A phenylalanine on one helix of the target sat at the centre of this site, ringed by side chains from a nanobody. The target was a response regulatory domain-containing protein from the Parcubacteria group. All structures were modelled, and the effects on binding are estimates untested by experiment.

Target sequence: MAEEIKKKIVIVEDDPFLNRVLLSKLKKFDFDIIQIKDGNKVMDIISKEMPDLILLDLMLPQKSGFEILADLKKDVKLKDIPVLILTNLGQDEEKKRGLSLGALEYLVKTDIKLEEIVEKINNYLKI

Starting nanobody: EVQLVESGGGLVQAGGFLRLSCELRGSTFGYNSSAWFRQAPGKEREFVAGMALDTAYSEFVKGRFTISRDNAKSTVYLQMSSLKPEDTAIYFCARRVLIKSGGTYYKPLYWGRGTQVTVSS

Numbering is sequential along each chain and follows no antibody scheme. The target's phenylalanine, F17, lay among binder residues S33, A35, F37, A94 and L109. Each mutant was built on the running best, initially this nanobody, and every substitution was in the binder.

## Mutant 1: S34A

S34 in CDR1 only grazed target F17. With alanine there, the binder's hold was predicted to loosen. No reliable pose emerged, and so faint a contact did not explain the loss, though the hydroxyl may have supported the binder's own structure.

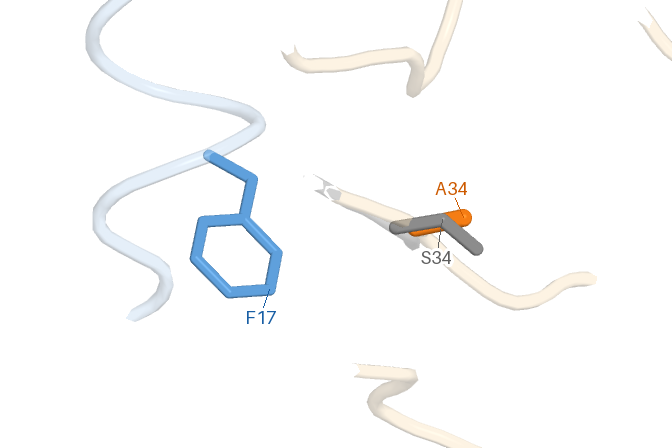
S34A beside target F17, with the old side chain gray, the new one orange and the target's residues blue. Throughout, dashed lines are the polar contacts of just the one model drawn; the discussion ignores those that don't recur across predictions.

## Mutant 2: K107G

K107 in CDR3 formed salt bridges with target E13, D14 and D57, despite the like charge of target K109 nearby. It also lay against target M59 and hydrogen-bonded to its backbone. Glycine sharply weakened predicted affinity. The likely cause was the loss of a positive charge that reached three carboxylates at once.

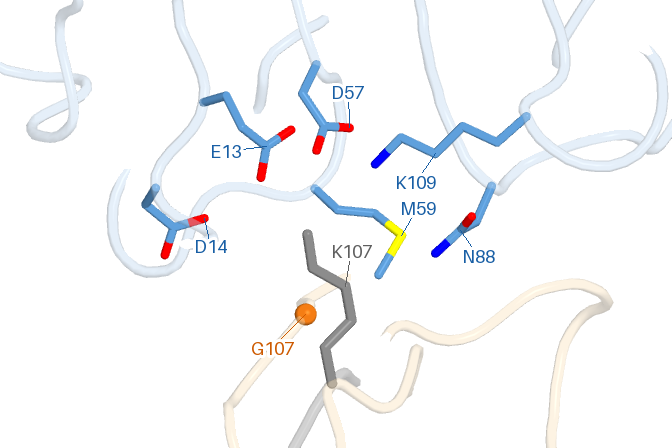
K107G with target E13, D14, D57 and M59.

## Mutant 3: A56V

A56 in CDR2 rested on V21, in a target helix. The prediction for valine pointed to a large affinity gain, and this mutant became the running best. V56 touched both target R20 and V21, so its two extra methyl groups probably covered helix surface that alanine could not reach.

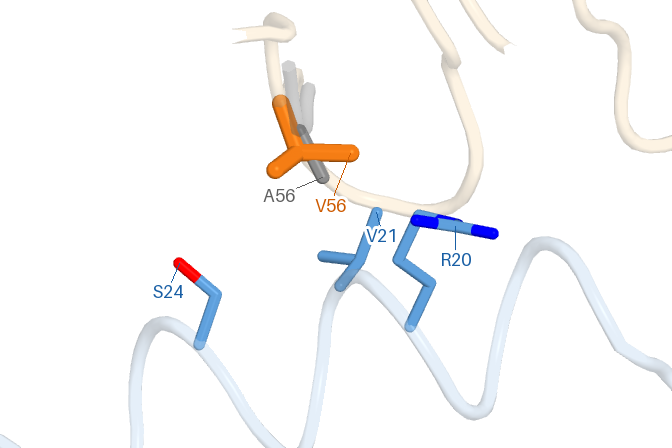
A56V with target R20, V21 and S24.

## Mutant 4: S33T, A52L, P108S

Binder S33 hydrogen-bonded to target D15 and touched F17, A52 met target L18, and P108 had no lasting contact. This mutant was expected to bind far more weakly than the running best. Added bulk at 33 or 52 may have crowded the interface, or losing proline may have loosened CDR3.

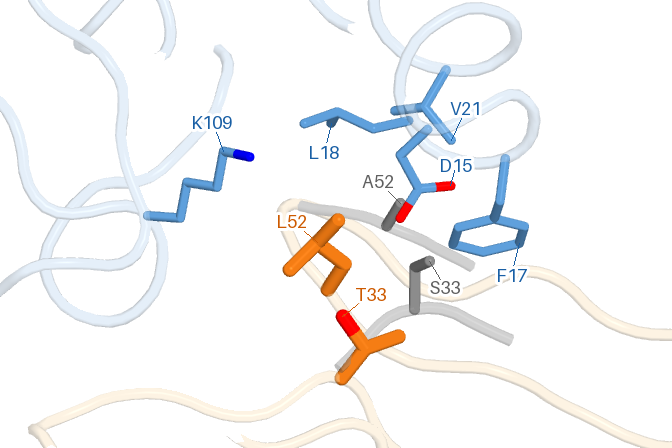
A52L and S33T with target D15, F17 and L18.

## Mutant 5: L53F, Y105I

L53 in CDR2 nestled among target L18, L86 and K109, while Y105 in CDR3 lay on target M59 and L89. Modelled with the target, the mutant seemed a much weaker binder. A rigid ring may have fitted poorly in leucine's place, or isoleucine may have covered less than tyrosine.

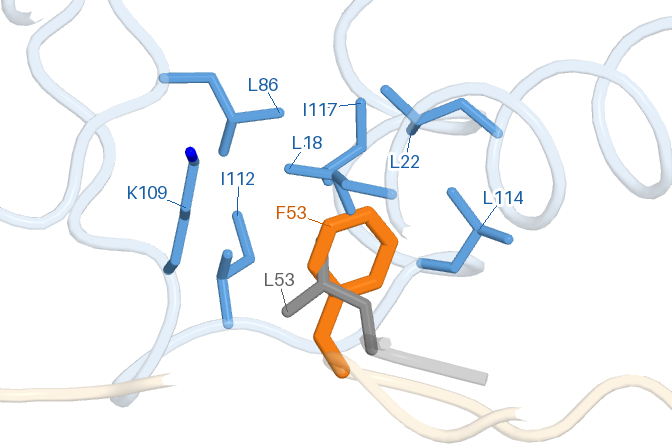
L53F with target L18, L86 and K109.

## Mutant 6: R96L

R96 in CDR3 held target D14 through a salt bridge and a hydrogen bond to its backbone, and also touched D15. With leucine as the only change, the modelled hold loosened greatly. No dependable pose was found. In this background, losing those polar links apparently went uncompensated.

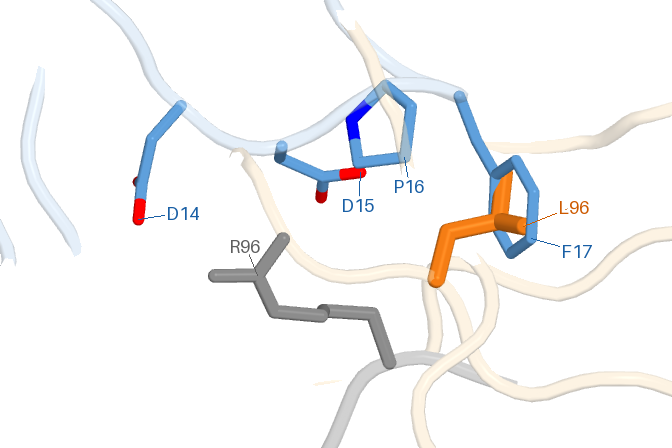
R96L laid onto the earlier design's pose, with target D14, D15 and F17.

## Mutant 7: A35F, A52F, D54Y

Binder A35 and A52 touched target F17 and L18 respectively, while D54 lay against target L114 and formed a salt bridge with K25. The three aromatic substitutions severely reduced computed affinity. Rings probably overfilled the spaces that suited alanine, although no single substitution could be blamed.

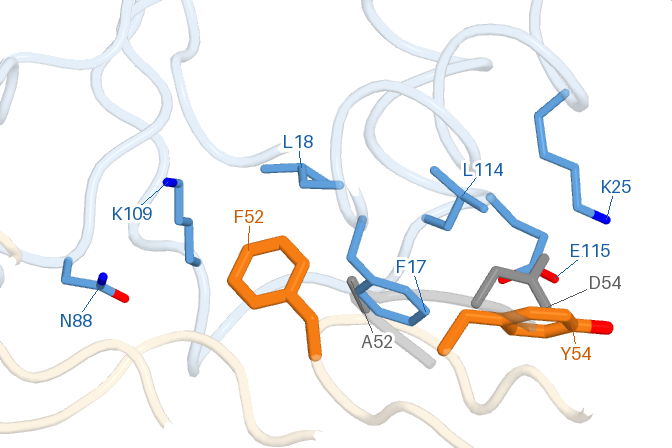
D54Y and A52F with target L18, K25 and L114.

## Mutant 8: D54Q, T55I, L98V

Binder D54 and the backbone of T55 both engaged target K25, and L98 leaned on target M59 and N88. The prediction flagged a large affinity loss. With no trustworthy pose, it was unclear whether the altered CDR2 pair or the shorter side chain at 98 was responsible.

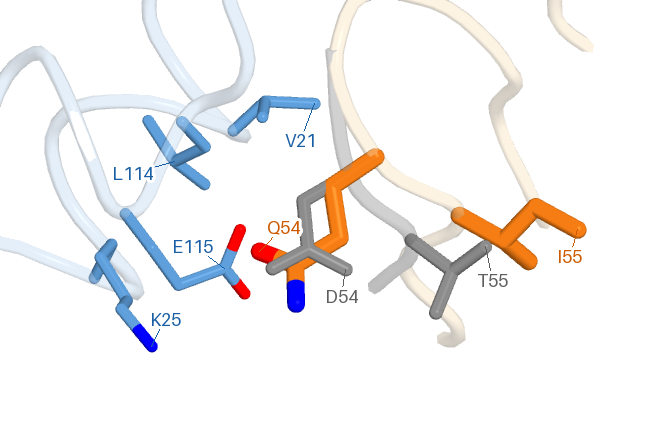
D54Q and T55I with target V21, K25 and L114.

## Mutant 9: L53G, P108E, L109H

Binder L53 covered target L18, L86 and K109, binder L109 flanked target F17, and P108 made no steady contact. Much weaker binding than the running best was expected of this mutant. Removing leucines from two hydrophobic patches was a plausible cause, though the proline substitution may have contributed.

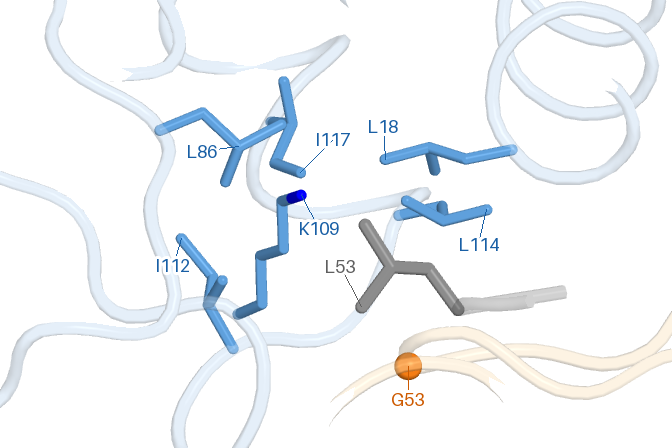
L53G with target L18, L86 and K109.

## Mutant 10: Y31N, A94L, R96F

Binder Y31 lay on target K109 and T110, A94 touched target F17, and R96 paired with target D14. In the model, the mutant appeared a far poorer binder. It gave up a ring at 31 and a salt bridge while adding bulk beside F17, any of which could have hurt.

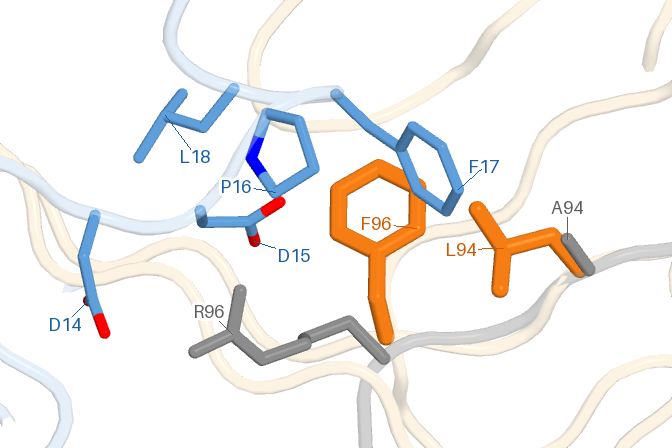
R96F and A94L laid onto the earlier design's pose, with target D14, D15 and F17.

## Mutant 11: D54G

Binder D54, which contacted target K25 and L114, was now replaced alone. With glycine present, the hold was predicted to stay about the same, and the running best was kept. G54 merely brushed target V21 and L114. The lost salt bridge to K25 seemed to be worth little, as is common for ion pairs near solvent.

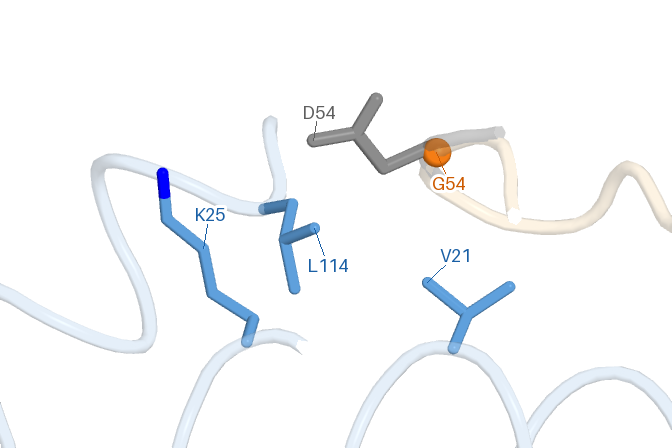
D54G with target V21, K25 and L114.

## Mutant 12: F29Y, Y31F, D54G

In CDR1, F29 skimmed target Q91 and Y31 rested on target K109 and T110, while D54 in CDR2 still paired with target K25. Together the substitutions improved predicted affinity, and all three were carried forward.

F31 kept K109, lost T110 and gained a backbone hydrogen bond to target N88. Y29 had no steady contact, and G54 only faint ones. Since D54G alone had been neutral, the gain probably involved CDR1 settling differently against N88, but the two ring substitutions were never separated.

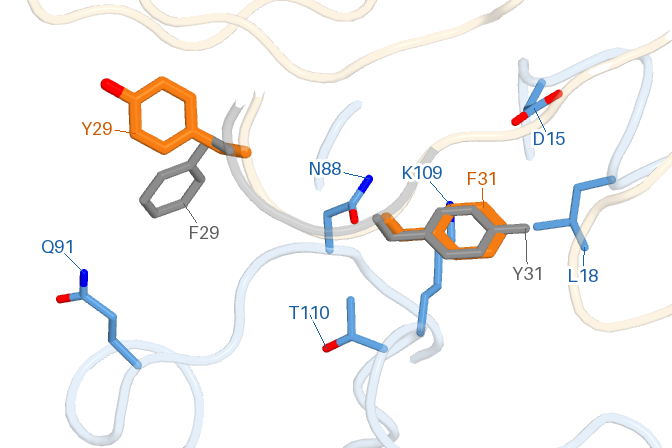
Y31F and F29Y with target N88, Q91, K109 and T110.

## Mutant 13: S33G, A52L, G54V

Binder S33 engaged target D15 and F17, A52 touched target L18, and G54 hardly reached the target. A steep loss of affinity was predicted. As in mutant 4, a changed S33 came with a larger residue at 52, so a lost hydrogen bond and crowding both remained candidates.

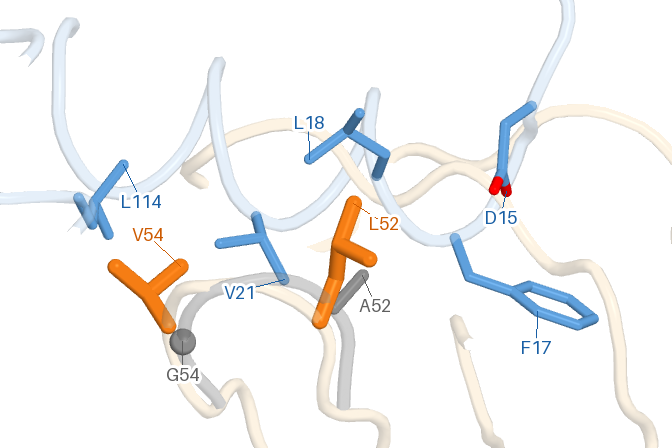
A52L and G54V laid onto the earlier design's pose, with target L18, V21 and L114.

## Mutant 14: R96L, L98T

Binder R96 still formed its salt bridge with target D14, and L98 lay against target M59 and N88. This mutant was expected to bind more strongly than the running best, and replaced it.

L96 packed against target D15 and F17. T98 kept M59 and hydrogen-bonded to N88, which also gained a backbone hydrogen bond from binder Y29. R96L alone had fared badly, so leucine's value apparently depended on context, whether threonine's new polar contact, the substitutions from mutant 12, or both.

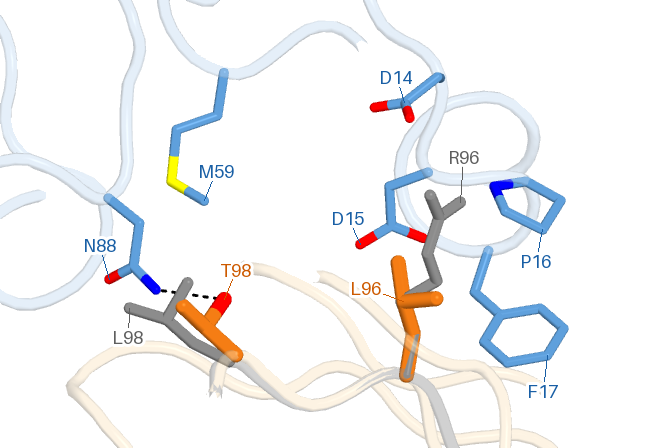
R96L and L98T with target D15, F17, M59 and N88.

## Mutant 15: F31L, L96V

Binder F31 contacted target N88 and K109, and L96 contacted target D15 and F17. The modelled mutant looked a much weaker binder. Both substitutions stayed hydrophobic but were smaller, suggesting that reach and shape mattered at one or both positions.

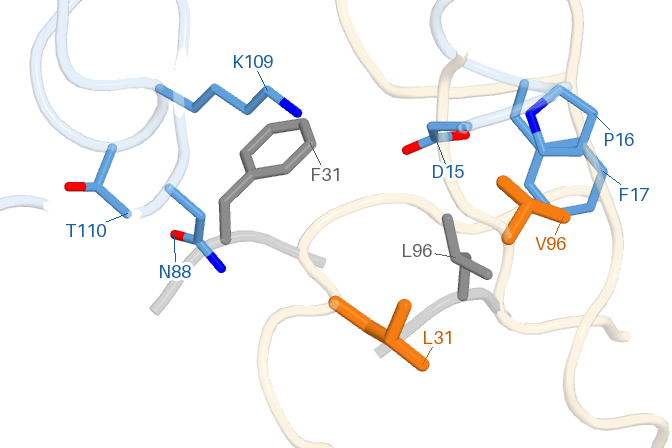
F31L and L96V laid onto the earlier design's pose, with target D15, F17, N88 and K109.

## Mutant 16: S33G, S34R, L53I

Binder S33 bonded to target D15, S34 grazed target F17, and L53 sat on target L18, L86 and K109. With all three replaced, the predicted hold slackened drastically. The missing hydroxyl at 33, a bulky charge at 34 or altered branching at 53 could each have disturbed the fit.

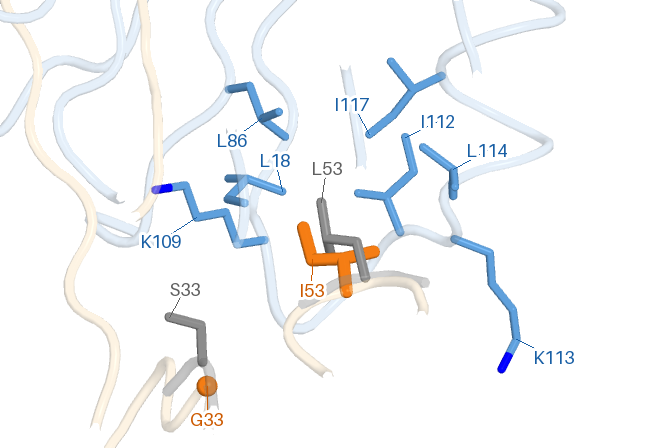
L53I and S33G laid onto the earlier design's pose, with target L18, L86 and K109.

## Mutant 17: S34A

Binder S34 still made only glancing contact with target F17. In this later background, alanine greatly weakened computed affinity. Again no reliable pose emerged and the contacts offered no explanation, hinting at a structural role for the serine.

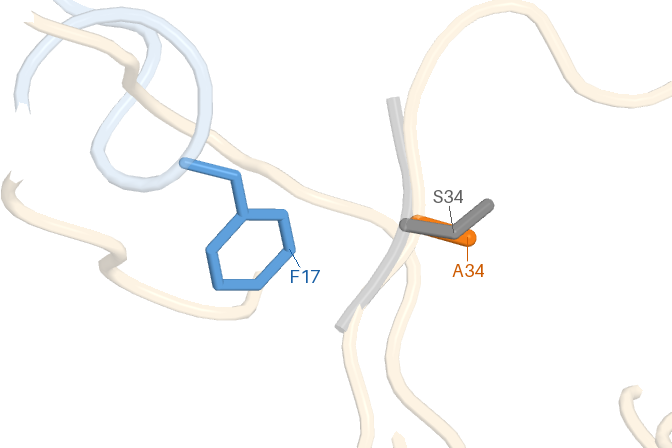
S34A laid onto the earlier design's pose, with target F17.

## The final design

Mutant 14 was the overall best, carrying F29Y, Y31F, D54G, A56V, R96L and L98T. Its interface was modelled with confidence, and it was predicted to bind far better than the starting nanobody.

Final sequence: EVQLVESGGGLVQAGGFLRLSCELRGSTYGFNSSAWFRQAPGKEREFVAGMALGTVYSEFVKGRFTISRDNAKSTVYLQMSSLKPEDTAIYFCARLVTIKSGGTYYKPLYWGRGTQVTVSS

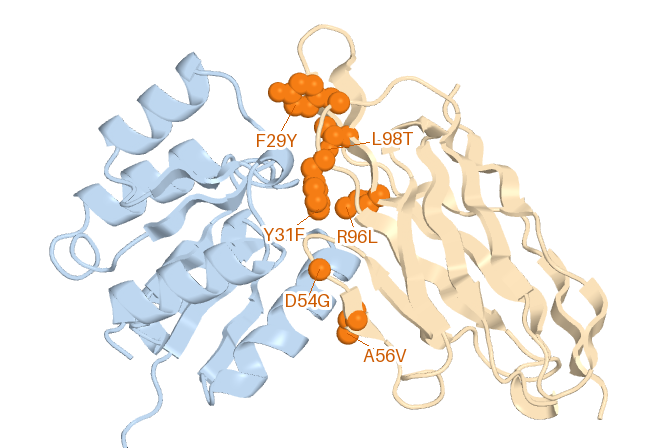
The final complex, with the target pale blue, the binder pale orange and side chains that differ from the start as orange spheres.

## What the target wanted

The predictions favored a close-fitting cradle for target F17, built from small binder residues (S33, A35, A94) and larger hydrophobic ones (F37, L96, L109), with S33 also bonding to target D15. They favored lysine at binder 107 for the acidic cluster of target E13, D14 and D57. Along target L18, R20 and V21, the preferred binder had A52, L53 and F47, with valine rather than alanine at 56. Target N88 took hydrogen bonds from binder T98 and the backbone at 29 and 31, while binder Y105 covered target M59 and L89.

The predictions argued against removing binder K107 or the S34 hydroxyl, and against making R96L without its accompanying substitutions, whereas the charge at 54 was dispensable. Enlarging the alanines at 35, 52 and 94, replacing S33 or L53, and shrinking residues 31 or 96 further also looked best avoided, although that evidence came only from combined substitutions.